# Shaping a nanobody against a TUDOR domain-containing protein

We begin with a nanobody of 125 residues that has no well-defined place on its target: the model cannot position it with confidence. That target is the hypervirulence associated protein TUDOR domain-containing protein from Aureimonas altamirensis, or possibly one domain of it.

The target sequence: MYRKGSKVTWTWGNGTAEGRVEEKFTEKVTRKIAGKSITRNADKDNPAYMVVQDDGAKALKSESELSKA

The starting nanobody: QVQLVESGGGSVQAGGSLRLSCAASGSTSSIDIMGWFRQAPGKEREGVAALDVFLRLKYYADSVKGRFTVSLDNAKNTVYLQMNSLKPEDTALYYCAALESEDVASFWRGNYDYWGQGTQVTVSA

A model of the two together, with the target as the first chain:
Amino acid sequence: MYRKGSKVTWTWGNGTAEGRVEEKFTEKVTRKIAGKSITRNADKDNPAYMVVQDDGAKALKSESELSKA
Amino acid sequence: QVQLVESGGGSVQAGGSLRLSCAASGSTSSIDIMGWFRQAPGKEREGVAALDVFLRLKYYADSVKGRFTVSLDNAKNTVYLQMNSLKPEDTALYYCAALESEDVASFWRGNYDYWGQGTQVTVSA
Repeated sequence: MYRKGSKVTWTWGNGTAEGRVEEKFTEKVTRKIAGKSITRNADKDNPAYMVVQDDGAKALKSESELSKA
Repeated sequence: QVQLVESGGGSVQAGGSLRLSCAASGSTSSIDIMGWFRQAPGKEREGVAALDVFLRLKYYADSVKGRFTVSLDNAKNTVYLQMNSLKPEDTALYYCAALESEDVASFWRGNYDYWGQGTQVTVSA
């Protein structure tokens, strides 16, 4: 669904974050981000993405959590 | 106990810029979210920008997205709000706020554990 470099958004409450897709995963993935372990149960129907903001901050998000920017 | 002190407010003409600072002191190790909200006379409080302190992910209200940037200097326990392309509608009392909860949705609902006294921003047409 999203390619590397795609601009995507996600929300939490009424706040919106934006980033760019860095990597796609189609299997369960765990990554340590800022000292915390983050897991997404990715598969072919709901992949996960590593998303990066301009200052290098990263989020691991399922496709279902994202929207096209 | 956490104290938040805002600074950097003032008056500017539309199209101008201001940078707000919020220095945090006290027992700051339990703070998970820091950010800014504002309140104009006769209006409800409005969340402006929030930052997850550990992940450094940044969230903005749609009304300021692309114009405002929130950032954190973790060594100084200071949060900044860079406000560019200011509009008269941005005129408000701006508060720094902090949460001891990882639930950023609470920030947008106005549930803050700590906040400062505010700093006035006035934007003239």

Every structure and binding effect we discuss is computed, and none is measured. Residues are numbered sequentially along each chain, without an antibody numbering scheme. Each round changes the nanobody and compares it with the best design so far, which we call the reference.

## Round 1

We first change valine 104 to proline, in the binder's CDR3 loop, and the design scores about level with the start. Proline restricts the backbone and removes its amide hydrogen, but neither version has a reliable pose. The starting design remains the reference.

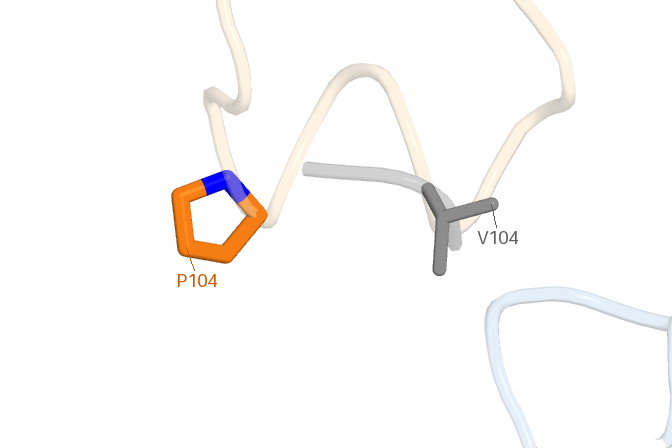
Valine 104 to proline, with the old binder laid onto the new pose, the old side chain gray and the new one orange; target residues, blue in these close-ups, are too distant to be drawn here. Only one of the repeated predictions is pictured each time, with dashes for its possible hydrogen bonds; only those that persist from model to model count as bonds in the text.

## Round 2

In CDR2, we change arginine 56 to glutamine and tyrosine 59 to glutamine. Predicted affinity is lower. A positive charge and an aromatic ring both give way to neutral amides, and with no dependable contacts before or after, we cannot say which matters.

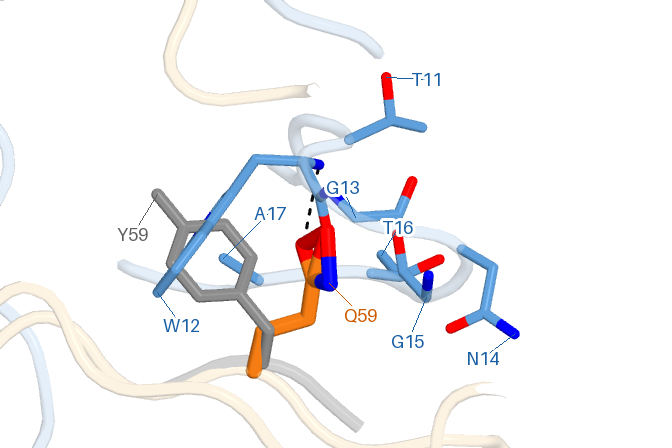
Tyrosine 59 to glutamine, beside the target stretch from Thr11 to Ala17.

## Round 3

Next come leucine 57 to proline in CDR2 and alanine 105 to glycine in CDR3, and this design scores below the reference. One change constrains a loop, while the other loosens one. The pose stays uncertain, so contacts offer no explanation.

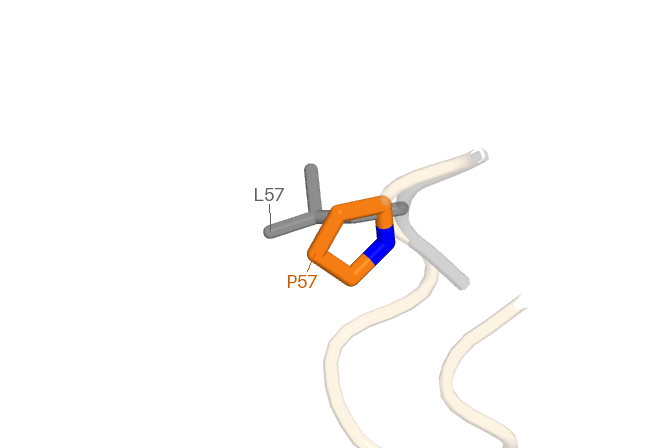
Leucine 57 to proline, with the old binder laid onto the new pose and no target residue near enough to draw.

## Round 4

Within CDR2, we take leucine 55 to arginine, leucine 57 to proline and lysine 58 to arginine. The result is expected to be a weaker binder. The loop gives up two leucines and gains positive charge, still without a settled pose. Pro57 has now appeared in two unfavorable combinations, though never alone.

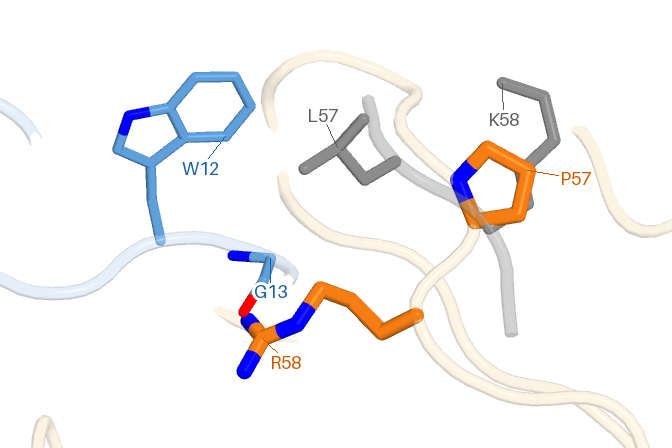
Lysine 58 to arginine and leucine 57 to proline, with the old binder laid onto the new pose, near target Trp12 and Gly13.

## Round 5

What about alanine 105 to leucine? Predicted affinity is essentially unchanged. A larger hydrophobic side chain at this CDR3 position does not bring a defined pose, and we keep the starting design.

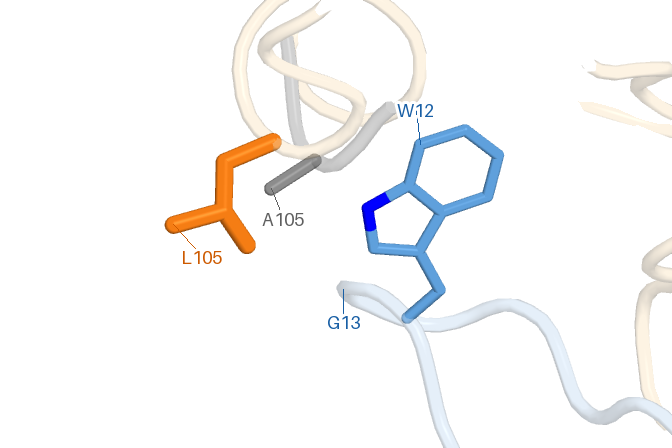
Alanine 105 to leucine, with target Trp12 and Gly13.

## Round 6

With leucine 57 to tyrosine, the nanobody is less likely to bind, by the model. Because this change comes alone, we can say that leucine is preferred to tyrosine at this CDR2 position. The ring may be too bulky, but without a trustworthy pose that is a guess.

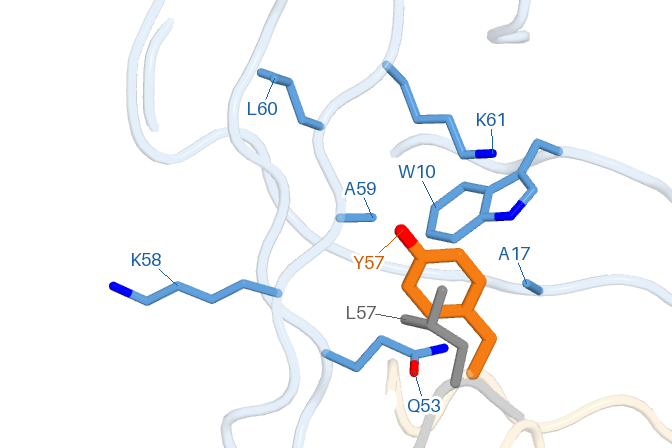
Leucine 57 to tyrosine, among target residues including Trp10, Gln53 and Ala59.

## Round 7

Back in CDR3, aspartate 103 to tyrosine scores below the reference. A small acidic side chain becomes a large aromatic one. Neither has an identifiable partner on the target, leaving the drop unexplained.

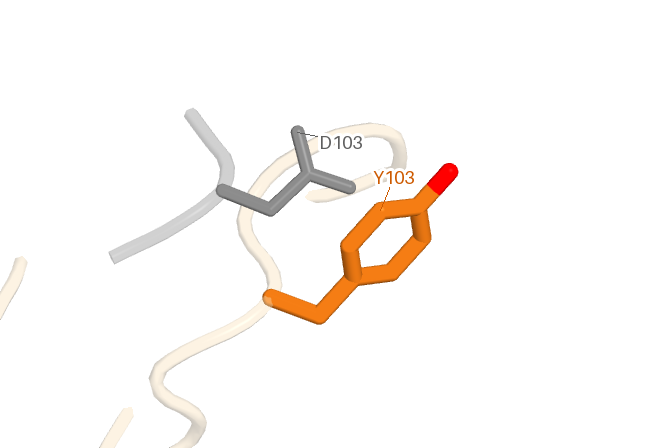
Aspartate 103 to tyrosine, with the old binder laid onto the new pose and no target residue within drawing range.

## Round 8

We now combine phenylalanine 54 to leucine and tyrosine 59 to arginine in CDR2 with alanine 105 to isoleucine in CDR3. Predicted affinity falls. CDR2 loses two aromatic rings and CDR3 gains hydrophobic bulk, but the placement remains too uncertain to separate their effects.

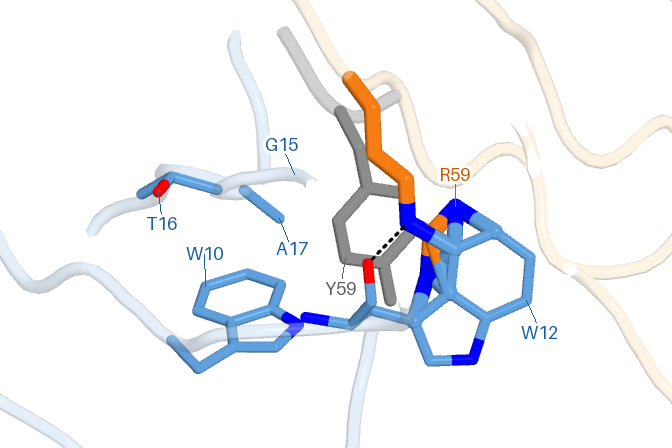
Tyrosine 59 to arginine, near target Trp10, Trp12 and Thr16.

## Round 9

Changing phenylalanine 54 to alanine and arginine 56 to isoleucine gives a design expected to bind more weakly. This strips most of one CDR2 side chain and makes a charged one hydrophobic. Again, we have no reliable contacts to interpret.

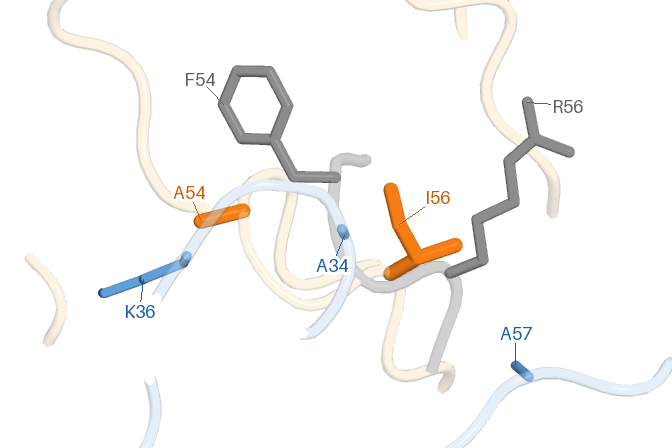
Phenylalanine 54 to alanine and arginine 56 to isoleucine, with target Ala34, Lys36 and Ala57.

## Round 10

On its own, tyrosine 59 to leucine scores below the reference. The pose is still unresolved, but glutamine, arginine and leucine at this CDR2 position have now all accompanied a decline. Only leucine is tested in isolation, yet the pattern suggests that tyrosine's ring or hydroxyl is useful.

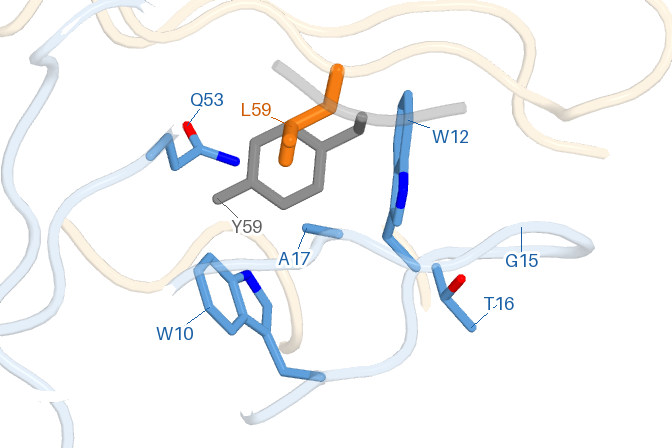
Tyrosine 59 to leucine, near target Trp10, Trp12, Thr16 and Ala17.

## Round 11

Here we change glutamate 102 to tryptophan and aspartate 103 to threonine, and the model finds binding less likely. CDR3 loses two neighboring negative charges. They could be useful against a lysine-rich target, although no firm pose supports that reading here.

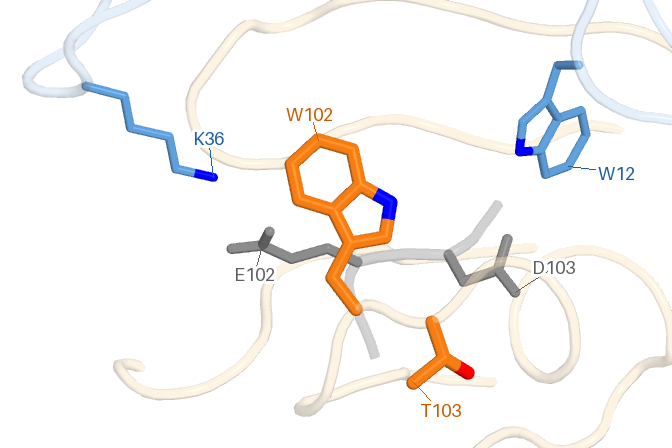
Glutamate 102 to tryptophan and aspartate 103 to threonine, with target Trp12 and Lys36.

## Round 12

We pair phenylalanine 54 to isoleucine in CDR2 with alanine 105 to glutamate in CDR3. The modelled interface improves, and this design becomes the reference.

Where we had no credible pose, we now have contacts to read. The binder's Ile54 rests against the target's Lys36, whose long hydrocarbon stem can suit a branched hydrophobic neighbor. The binder's Glu105 only grazes Gly13, in a target loop. Ile54 makes the more substantial contact, but the changes arrive together, so neither can take the credit alone.

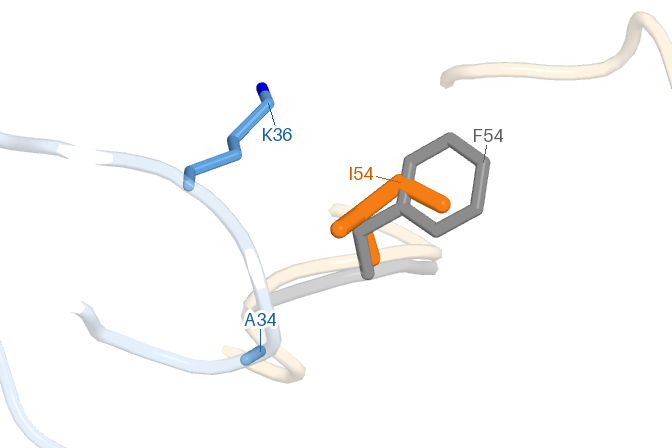
Phenylalanine 54 to isoleucine, beside target Ala34 and Lys36.

## Round 13

Building on that pair, we make three CDR3 changes: tryptophan 108 to aspartate, tyrosine 112 to isoleucine and aspartate 113 to asparagine. Predicted affinity is much higher, and all three carry forward in the new reference.

Before, the binder's Trp108 hydrogen-bonded to the backbone of target Trp12 and lay against Gly13, Asn14 and Gly15. Asp108 has no persistent contact with the target, and positions 112 and 113 have none before or after.

The gains lie elsewhere. The binder's Lys65 now hydrogen-bonds to target Thr16, while Val104 makes a backbone hydrogen bond to target Trp12 and Glu105 packs against that same tryptophan. Meanwhile, binder Ile33 leaves Trp12, and binder Tyr59 leaves Gly15. Perhaps removing the bulky Trp108 lets CDR3 settle differently around Trp12, though no variant isolates that change. A residue can make many contacts and still be replaceable.

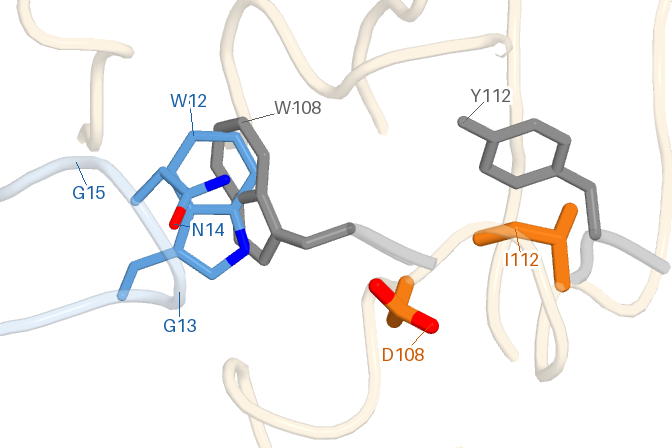
Tryptophan 108 to aspartate and tyrosine 112 to isoleucine, with the target stretch from Trp12 to Gly15.

## Round 14

Now take valine 104 to tyrosine and glutamate 105 to proline, both in CDR3. The modelled interface deteriorates sharply, so the reference stays.

In the reference, both binder residues pack against target Trp12. Val104 also hydrogen-bonds to it through the backbone, and Glu105 hydrogen-bonds to the backbone of target Gly13. After the changes, no convincing pose remains. Tyrosine may crowd the site, or proline may distort the loop while removing glutamate's hydrogen-bonding side chain.

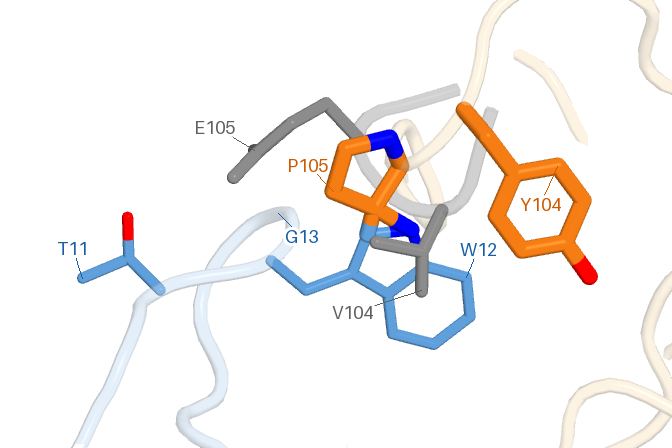
Valine 104 to tyrosine and glutamate 105 to proline, with target Thr11, Trp12 and Gly13.

## Round 15

We try arginine 56 to tyrosine and leucine 57 to phenylalanine in CDR2, together with glutamate 105 to proline in CDR3. This is expected to be a far weaker binder, and the reference is kept.

Beforehand, the binder's Arg56 only brushes target Gln53, Asp55 and Ala57, whereas Leu57 nestles against Gln53, Ala57 and Ala59. Glu105 holds on to target Trp12 and Gly13. Afterwards, the model can no longer place the nanobody reliably. Pro105 is common to both large losses, which makes it a suspect. But an aromatic ring may also fit poorly at position 57, in keeping with the tyrosine result in round 6.

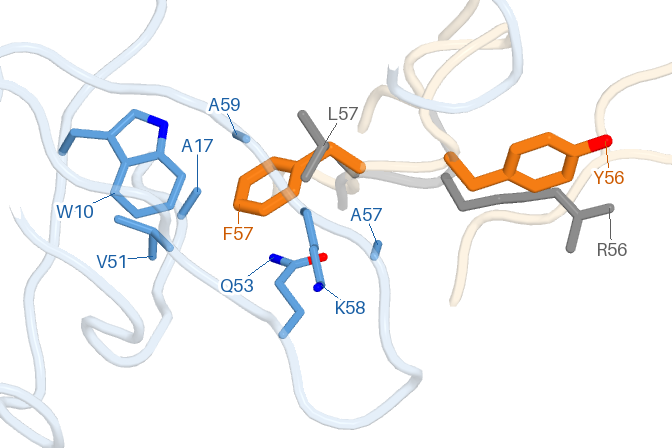
Arginine 56 to tyrosine and leucine 57 to phenylalanine, near target Trp10, Gln53, Ala57 and Ala59.

## Round 16

At the start of CDR2, we change alanine 50 to proline. The design scores far above the reference and replaces it.

Both alanine and proline pack against target Trp12. Proline offers more nonpolar surface to the indole ring and restricts the backbone, and either property may help. Elsewhere, the binder's Lys65 gains a salt bridge with target Glu18, while Val104 loses its backbone hydrogen bond to Trp12. Here the gain belongs to a single change, even if its mechanism is an inference.

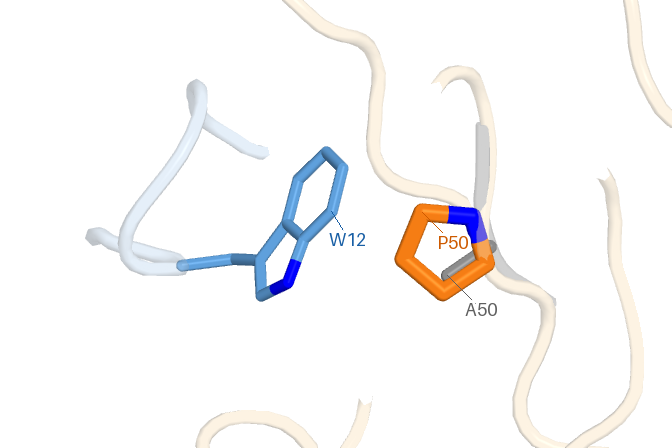
Alanine 50 to proline, against target Trp12.

## What this target wants from a binder

The best design overall comes from round 16. It carries Pro50, Ile54, Glu105, Asp108, Ile112 and Asn113, has a confidently modelled interface, and is predicted to bind far more strongly than the start.

Its sequence: QVQLVESGGGSVQAGGSLRLSCAASGSTSSIDIMGWFRQAPGKEREGVAPLDVILRLKYYADSVKGRFTVSLDNAKNTVYLQMNSLKPEDTALYYCAALESEDVESFDRGNINYWGQGTQVTVSA

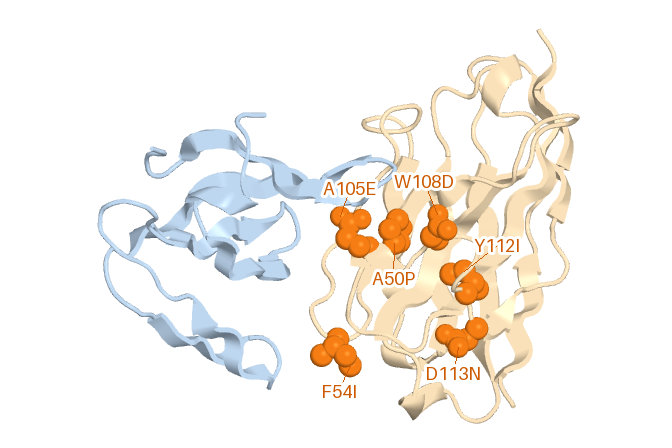
The whole final complex, with the target pale blue, the binder pale orange and the side chains that differ from the start as orange spheres.

Above all, the predictions favor surrounding the target's Trp12. The binder's Pro50, Tyr59, Val104, Glu105 and Phe107 all pack against it. Phe107 adds a backbone hydrogen bond to it, and Glu105 bonds to the backbone of target Gly13. Position 50 prefers proline to alanine, and position 59 appears to want tyrosine, whose hydrogen bond to target Trp10 accompanies packing on Trp10, Thr16 and Ala17.

Around that center, the model favors medium-sized aliphatic side chains in CDR2. Binder Ile54 meets target Lys36, Leu55 meets target Ile33 and Lys36, and Leu57 covers target Gln53, Ala57 and Ala59.

Complementary charges complete the modelled interface: binder Lys58 pairs with target Asp55, Lys65 with target Glu18, and Glu102 with target Lys36. Hydrogen bonds also join the backbone of Lys58 to target Gln53, and both Lys65 and the backbone of the framework's Tyr60 to target Thr16.

The predictions argue against replacing the binder's Tyr59 or putting tyrosine at 57 or 103, although those tests precede a defined pose. On evidence from combined changes only, they also discourage proline at 57 or 105, phenylalanine at 57 and tyrosine at 104, and they favor Asp108, Ile112 and Asn113 as a set over the original residues.